Designing an antibody Fv against DivK

The starting design is an antibody Fv that sits against the bacterial polar-differentiation response regulator DivK, mainly through CDR-H3 and the region around CDR-L2. Every structure and outcome here comes from computation, not from measurement.

Target sequence: MSDNYTPYALVADDDVIIRMDAVDILETAGFRVKEASNVEEALELLESDADRFQLLFTDVQMPPSELTGFDLAHKCSKNWPHISILIASGMMLPGENDLPDGAVFVRKPFSAKVVYDHLQVILPDGKKPEPLKTMAS

Starting design: VH: QVQLVQSGAEVKKPGASVKVSCKASGYTFTDYYINWVRQAPGQGLEWMGDINPKNGKTQYDKKFQGRVTMTRDTSISTAYMELSRLRSDDTAVYYCARGGSKNKPFKAFAVWGQGTTVTVSS VL: DIQMTQSPSFLSASVGDRVTITCRASQGISNKLAWYQQKPEKAPKRLIYAAFILQSGVPSRFSGSGSGTEFTLTISSLQPEDFATYYCQQDYSTPYTFGQGTKLEIK

A model of the two together, with the target as the first chain:
């Protein structure tokens, strides 16, 4: 069952290079990845197909949107609680109320190892793709 | 904003019971376990038990089994802890804390109530 | 029941020092370990969970590491507001036991 599990992840980041790096990291972990370049595009993908997604990996600042990755994460947590949330945070760390419950953050720049270590924590048993599970050993 | 607000301080005599309330706000009450932790003066933290607010099922530390009852009222998003047959060494600050969700792999306590001082003296 | 043992129980340090507190579990608990800070007459505040995940709103000078039975909390450059009592807690299985605490004082 879980050995052939290939869940979807959504990457939201306005920087093409950082977004491509995140996509590569998550594909190597065994996810199928959809991309968004802003908060509005990410919300459209979630509203149309949330049941397929198990992970949201979002940047905080995604101009020109007035909404941030914190706003996206809060909406995601409220509307689609099955989706685990990882936030990429720049120089300023998230404040006490910036993250919804259960969401975690990584600092930019992030390595593949840092992302995988956080994914081991936030993804429920049975929701981890097989390549990710193998990395835990 | 997620918050847990506890009832006020209590002074009790040995042999009595105390019931502490913990009102939750800012989240869906039935999605997270409520834990109870106590701390005697100058001492460390001691886990007492938890309750699943959705179904009312409880787990108690064996030290308190038979003396503690944890309940909840989902209509007012409130958890309760009752400790009976009080002794002087039950004098402590009692905390409620929001624990894990059924859907998340970690269970440690991010949100704590302010604490309720219970003093047991003759 | 899983016993949690912290060391040291008491630590005196100066502002700017690197401080390390250790916590040992009586059996393997994977990464199911949290660290809390408690100041006098206040509820504990979670700093770290899952052994290494920093709670939002917690300064980056705090870090956690370890897995299995041995865990550390590190403060890379001690600040005046860090003088408090620190607790580890396992959340692997009930009862979710705490370490006995480490009181950190200014030298």
């Amino acid at each position: 069952m879980s050995d052939n599990y290939t869940p979807y992840a959504l990457v939201a980041d306005d920087d093409v290079i950082i977004r491509m790096d995140a996509v590569d990291i998550l594909e190597t972990a065994g996810f199928r990845v959809k991309e968004a370049s802003n908060v509005e595009e990410a919300l459209e993908l979630l509203e149309s197909d949330a049941d397929r997604f198990q992970l949201l990996f979002t940047d905080v600042q995604m101009p020109p949107s007035e909404l941030t990755g914190f706003d996206l994460a809060h909406k995601c947590s409220k509307n689609w609680p099955h989706i685990s949330i990882l936030i990429a945070s720049g120089m300023m760390l998230p404040g006490e109320n910036d993250l919804p419950d259960g969401a975690v953050f990584v600092r930019k720049p992030f390595s593949a190892k840092v992302v995988y270590d956080h994914l081991q924590v936030i993804l429920p048993d049975g929701k981890k793709p097989e390549p990710l599970k193998t990395m835990a050993s | 904003q997620v918050q847990l607000v506890q009832s006020g301080a209590e002074v009790k005599k040995p042999g009595a019971s105390v019931k502490v309330s913990c009102k939750a706000s800012g989240y869906t009450f039935t999605d997270y376990y409520i834990n109870w932790v106590r701390q005697a003066p100058g001492q460390g933290l001691e886990w007492m038990g938890d309750i699943n607010p959705k179904n009312g099922k409880t787990q108690y530390d064996k030290k308190f089994q038979g003396r503690v009852t944890m309940t909840r009222d989902t209509s007012i998003s409130t958890a309760y802890m009752e400790l009976s047959r009080l002794r002087s060494d039950d004098t402590a600050v009692y905390y409620c804390a929001r624990g894990g969700s059924k859907n998340k792999p970690f269970k440690a306590f991010a949100v704590w109530g302010q604490g309720t001082t219970v003093t047991v003296s003759s | 029941d899983i016993q949690m043992t912290q060391s040291p129980s008491f630590l005196s340090a100066s502002v700017g020092d690197r401080v390390t507190i250790t916590c040992r579990a009586s059996q393997g608990i994977s990464n199911k370990l949290a660290w809390y800070q408690q100041k006098p007459e206040k509820a504990p505040k979670r700093l770290i969970y899952a052994a290494f995940i920093l709670q939002s709103g917690v300064p980056s000078r705090f870090s956690g590491s370890g897995s299995g039975t041995e865990f550390t909390l590190t403060i890379s450059s001690l600040q005046p507001e860090d003088f408090a009592t620190y607790y580890c807690q396992q959340d692997y299985s009930t009862p979710y036991t705490f370490g006995q605490g480490t009181k950190l004082e200014i030298k």

Binder residues carry H: for the heavy chain or L: for the light chain, and target residues have no prefix. Numbering is sequential along each chain.

In CDR-H3, H:R98 forms a salt bridge with D101, H:P105 lies against V121, I122 and L123, and H:F106 meets G102 and V121. L:A50, L:F52 and L:I53 gather on the helix bearing D117, H118 and V121. Nearby, L:Y49 rests on V104, L:L54 on F105 and L:S56 on L99, while L:G57 shares a backbone hydrogen bond with P94. This design is the first incumbent, meaning the best so far, and each mutant is made from the incumbent and compared with it.

Does H:F106Y/L:I53H improve recognition of the target? No, predicted recognition worsens, and the incumbent stays. Both original side chains touch V121, and L:I53 also reaches V104 and H118. The mutant cannot be placed reliably on the target. Both mutations bring polar groups to a largely hydrophobic patch, which may be the cost, but their effects cannot be separated.

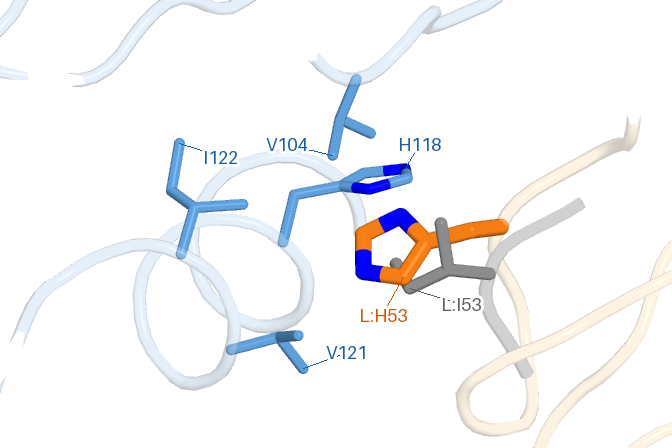
L:I53H beside V104, H118, V121 and I122, with the old side chain gray, the new one orange and target residues blue. Dashes in these pictures mark polar contacts in a single prediction; the text follows the consensus of the predictions, so the two can differ.

Is there any binding penalty from H:S101N? None is predicted, and no bonus either, so the mutation is set aside. Neither serine nor asparagine holds a steady contact here. Elsewhere, H:P105 loses I122, H:F106 loses G102 and L:Y49 loses V104, with little net effect.

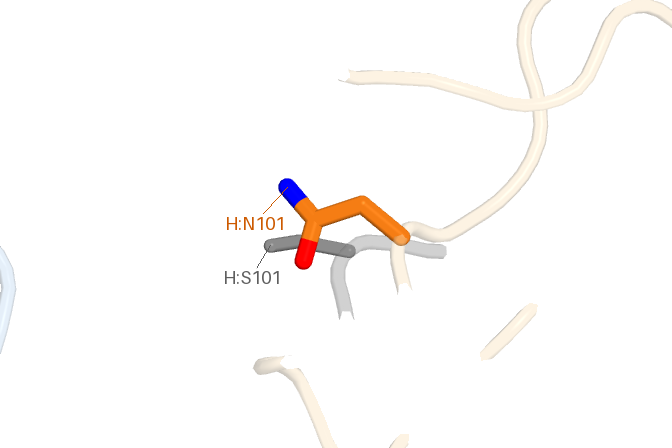
H:S101N, with no target residue close enough to be drawn.

In your view, does L:N31I make the binder stick better? No, it makes predicted binding worse and is dropped. L:N31, in CDR-L1, only grazes V121, and the isoleucine mutant has no dependable pose. So faint a contact does not explain the loss.

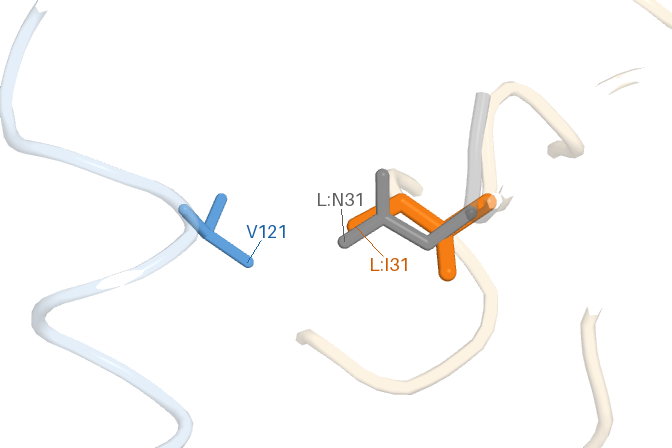
L:N31I beside target V121.

What does H:N103F/H:A110H do to affinity? It raises predicted affinity, and this mutant becomes the incumbent. Both positions are in CDR-H3. H:N103 only brushes P124, whereas H:F103 settles against P81, and an aromatic face is a good partner for a proline ring. H:A110 has no steady contact, while H:H110 just reaches D101. Either mutation, or both, could account for the gain.

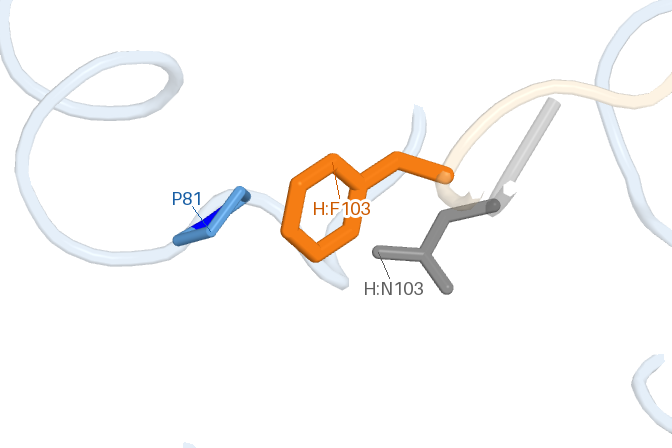
H:N103F beside target P81.

If L:F52Y were the only difference from the incumbent, would binding remain the same? No, it is predicted to fall sharply, so phenylalanine stays. L:F52 lies across D117, H118 and V121 on the helix, and with tyrosine no trustworthy pose emerges. The only addition is a hydroxyl, which suggests that the site lacks either room or a hydrogen-bond partner at the tip of the ring.

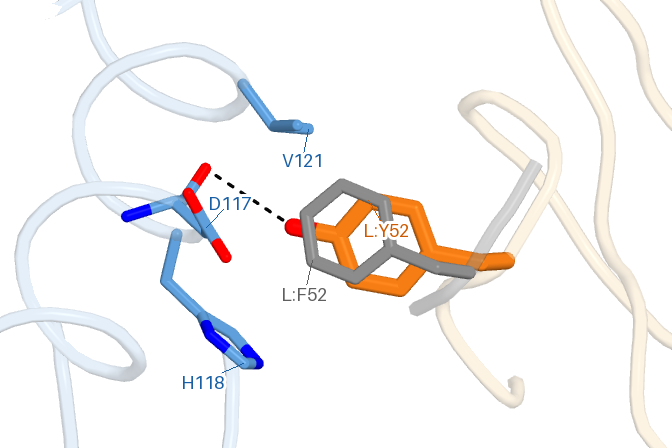
L:F52Y beside target D117, H118 and V121.

Which word fits the binding of H:S101N/H:K104L, stronger or weaker? Weaker, by a wide predicted margin, and neither mutation is kept. In the incumbent, H:K104 leans on G102 and H:S101 has no lasting contact. The mutant's placement is too uncertain to read new contacts from, and this pair alone cannot show which change does the harm.

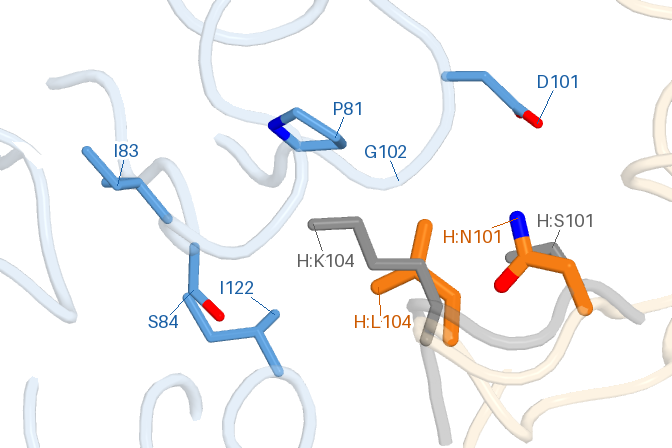
H:S101N/H:K104L laid onto the incumbent's pose, near target P81, I83, S84, D101, G102 and I122.

Does H:K104L alone confer better recognition? No, predicted recognition worsens greatly, and the incumbent holds. The lysine that meets G102 is gone, and again no reliable pose appears. Leucine is therefore enough to cause a large loss in this version of CDR-H3, perhaps because the loop, as it sits here, cannot accommodate a branched side chain in place of a flexible, charged one.

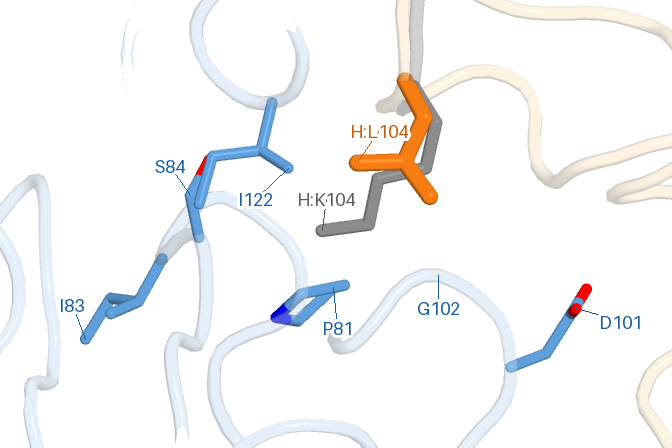
H:K104L near target P81, I83, S84, D101, G102 and I122.

Does H:P105M carry a binding penalty? Yes, a large predicted one, so proline remains. H:P105 rests against I122 in the incumbent, while the methionine mutant finds no clear placement. Methionine is also nonpolar, so the likelier loss is proline's compact shape or its restraint on the loop backbone.

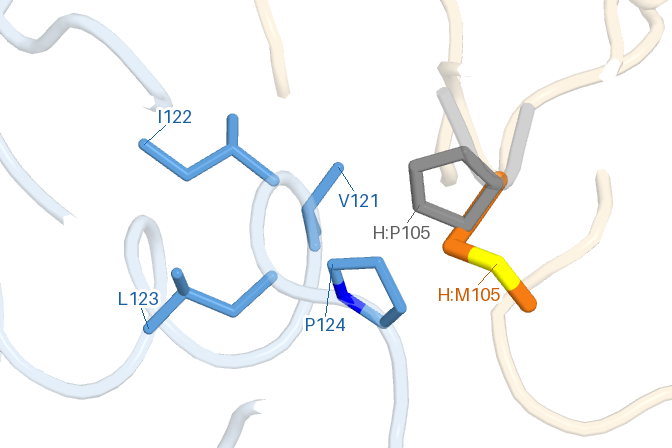
H:P105M beside target V121, I122, L123 and P124.

Would you expect L:F52Q to make the binder stick better? No, it makes modelled binding far worse and is discarded. Glutamine replaces the ring covering D117, H118 and V121 with a flexible polar amide, and the pose becomes uncertain. Together with the tyrosine result, this suggests a preference for a flat, wholly nonpolar side chain.

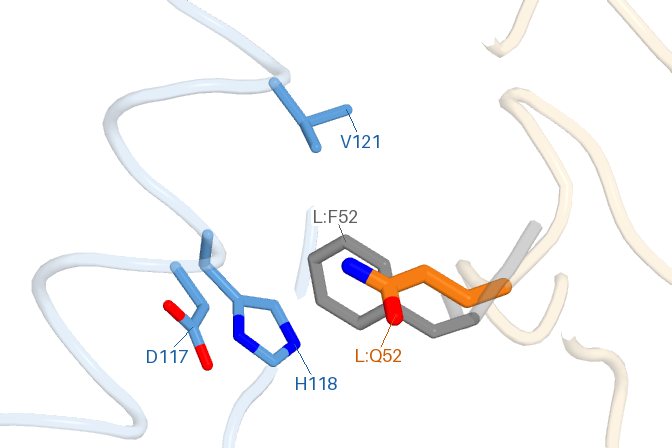
L:F52Q beside target D117, H118 and V121.

What happens to affinity with H:F106I? Predicted affinity rises, giving a new incumbent. H:I106 keeps the contact with V121 but gives up the one phenylalanine makes with G102. Along the loop, H:K104 gains a hydrogen bond to the backbone of P81. A smaller side chain that is still hydrophobic may let CDR-H3 settle toward that part of the target.

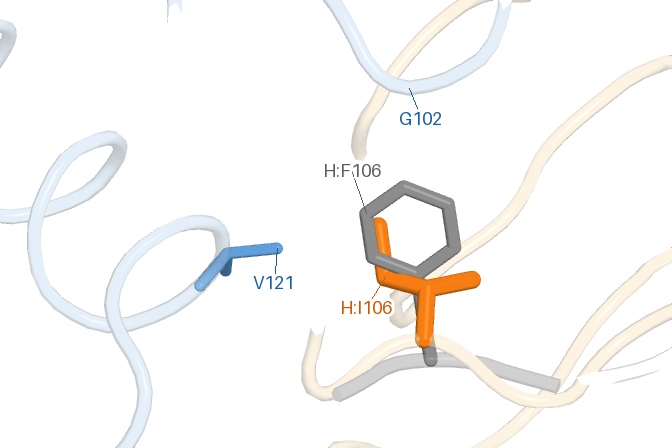
H:F106I beside target G102 and V121.

If H:N52D/H:K104L were the only difference from the incumbent, would binding stay the same? No, it is predicted to increase, and both mutations are carried forward. In CDR-H2, neither H:N52 nor H:D52 steadily touches the target. H:L104 gives up lysine's hydrogen bond to P81, keeps its contact with S84 and adds H82 and P124. H:S101 now bonds to the P81 backbone, while H:I106 eases away from V121.

The same leucine is very costly in the earlier loop. Plausibly H:F106I has repositioned it, but a contribution from H:N52D cannot be excluded.

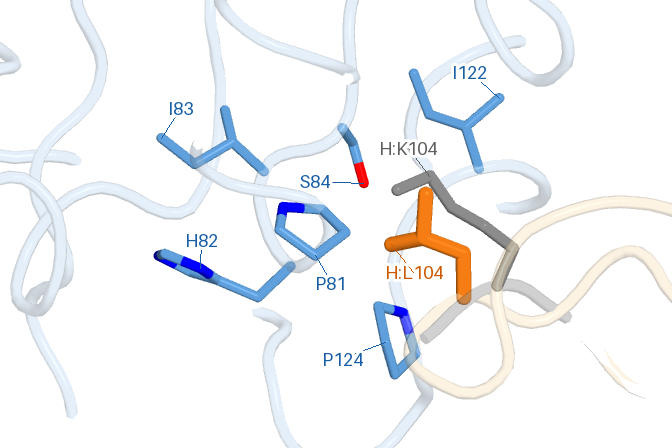
H:K104L among target P81, H82, I83, S84, I122 and P124.

Is binding stronger or weaker with H:I106V/L:A50M? Much weaker in the prediction, so the incumbent stands. Beforehand, L:A50 sits against V121 and H:I106 only skims it; afterward, no pose can be trusted. Methionine may crowd a space suited to alanine, though the shortening of H:I106 could also matter.

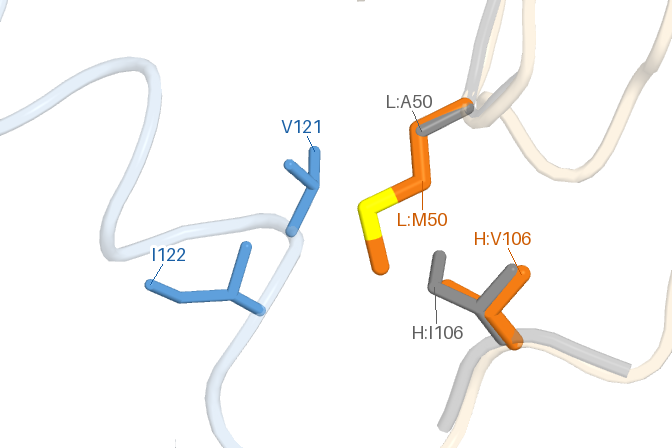
H:I106V/L:A50M laid onto the incumbent's pose, beside target V121 and I122.

Does L:L54E/L:S56W improve recognition? No, predicted recognition is essentially unaffected, and the pair is not kept. In CDR-L2, L:E54 trades leucine's contact with F105 for one with M92 and a salt bridge to R107. L:W56 keeps serine's partner L99 and adds F70, S89, M92, D98 and F105. Meanwhile, L:Y49 and L:G57 lose their hydrogen bonds to the backbones of A103 and P94. The gains and losses may cancel: a broader contact surface need not be a better one.

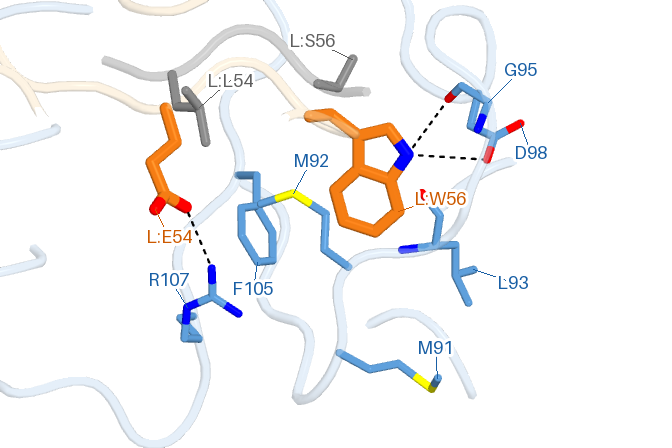
L:L54E/L:S56W near target M91, M92, L93, G95, D98, F105 and R107.

Any binding penalty from H:P105V? Yes, a heavy one is predicted, and proline stays again. H:P105 now nestles against I122, L123 and P124, whereas the valine mutant cannot be positioned with confidence. Valine is close to proline in size, so its failure alongside methionine points to the ring and the backbone shape it imposes.

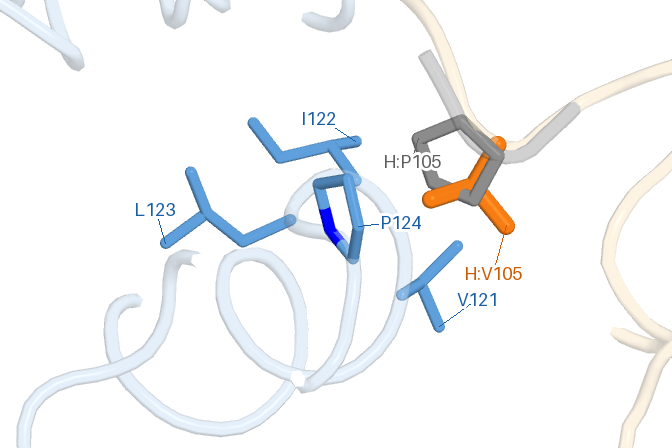
H:P105V beside target V121, I122, L123 and P124.

Do you think H:D31N helps the binder stick? Yes, it improves predicted binding and joins the incumbent. In CDR-H1, H:D31 scarcely reaches P81, while H:N31 lies against it. The two side chains are nearly the same size, so removing the charge probably makes this approach to a nonpolar ring less costly. The gain comes despite losing the backbone hydrogen bond between L:G57 and P94.

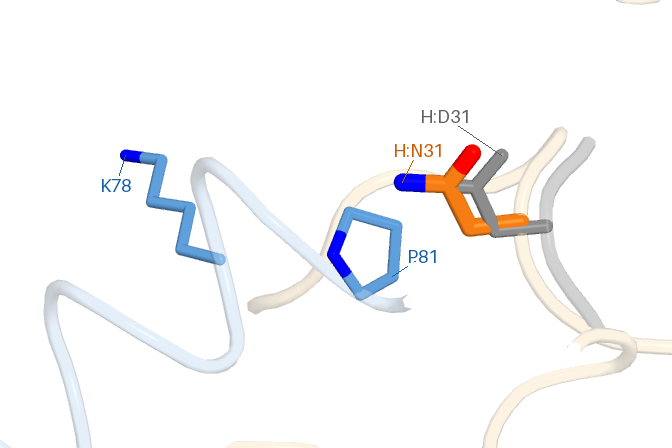
H:D31N beside target K78 and P81.

What does L:S30D do to affinity? It leaves predicted affinity about unchanged and is not adopted. This CDR-L1 position has no stable target contact with either side chain. Farther away, L:S56 gains a hydrogen bond to the backbone of E96, and H:N31 loses its contact with P81.

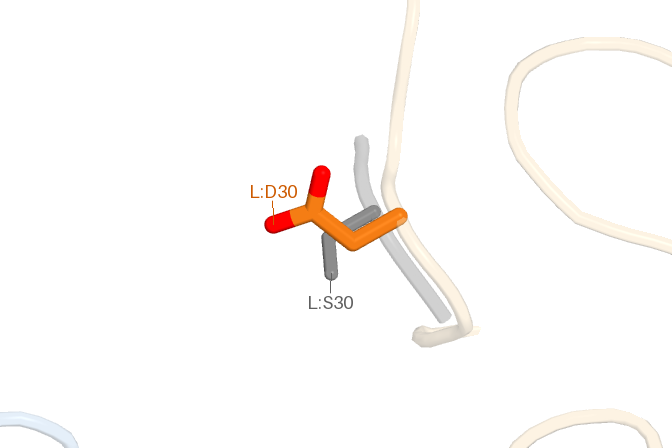
L:S30D, with no target residue near enough to be shown.

If H:S101N were the only difference from the present incumbent, would binding remain the same? No, it is predicted to increase, and the mutation is kept. H:N101 preserves serine's hydrogen bond to the P81 backbone and also presses against that residue, although H:N31 loses its own contact there. In the starting design, where this position has no steady contact, the same mutation is neutral. The larger side chain seems to help once the loop lies within reach of P81.

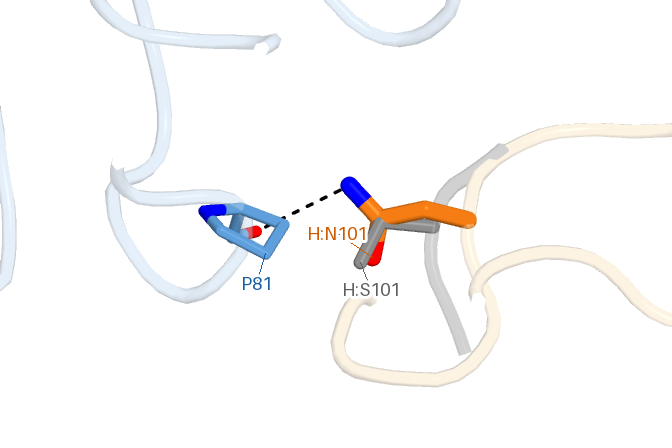
H:S101N beside target P81.

This mutant is the best design overall and is predicted to bind far better than the start. It carries H:D31N/H:N52D/H:S101N/H:N103F/H:K104L/H:F106I/H:A110H, with the light chain unchanged.

Final design: VH: QVQLVQSGAEVKKPGASVKVSCKASGYTFTNYYINWVRQAPGQGLEWMGDIDPKNGKTQYDKKFQGRVTMTRDTSISTAYMELSRLRSDDTAVYYCARGGNKFLPIKAFHVWGQGTTVTVSS VL: DIQMTQSPSFLSASVGDRVTITCRASQGISNKLAWYQQKPEKAPKRLIYAAFILQSGVPSRFSGSGSGTEFTLTISSLQPEDFATYYCQQDYSTPYTFGQGTKLEIK

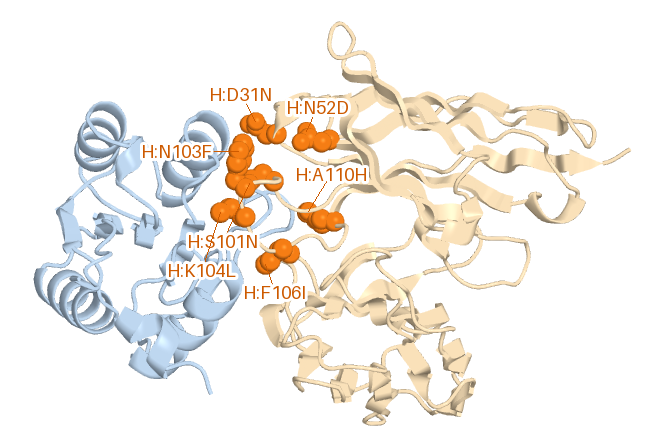
The whole final complex, with the target pale blue, the binder pale orange and side chains that differ from the start as orange spheres.

The predictions favor a binder that covers the helix around H118 and V121 with closely fitting nonpolar side chains: a small L:A50, an unsubstituted ring at L:F52 and an aliphatic L:I53. The evidence is firmest for L:F52, since the other two are changed only in pairs. Beside them, L:Y49 touches V104 and bonds to the A103 backbone, and L:S56 meets P94 and L99.

In CDR-H3, they favor proline at H:P105 against I122, L123 and P124, and a hydrogen-bonding amide at H:N101 against P81. The best design also places an aromatic H:F103 on P81 and a hydrophobic H:L104 against H82 and P124, and meets D101 with a salt bridge from H:R98 and a hydrogen bond from H:H110. H:I106 is preferred to the original phenylalanine, and H:L104 is seen to succeed only alongside H:I106 and H:D52.

The predictions argue against replacing H:P105 and against adding polarity or bulk to the light-chain residues seated on V121. They also show no reward for enlarging the CDR-L2 contact at the expense of backbone hydrogen bonds.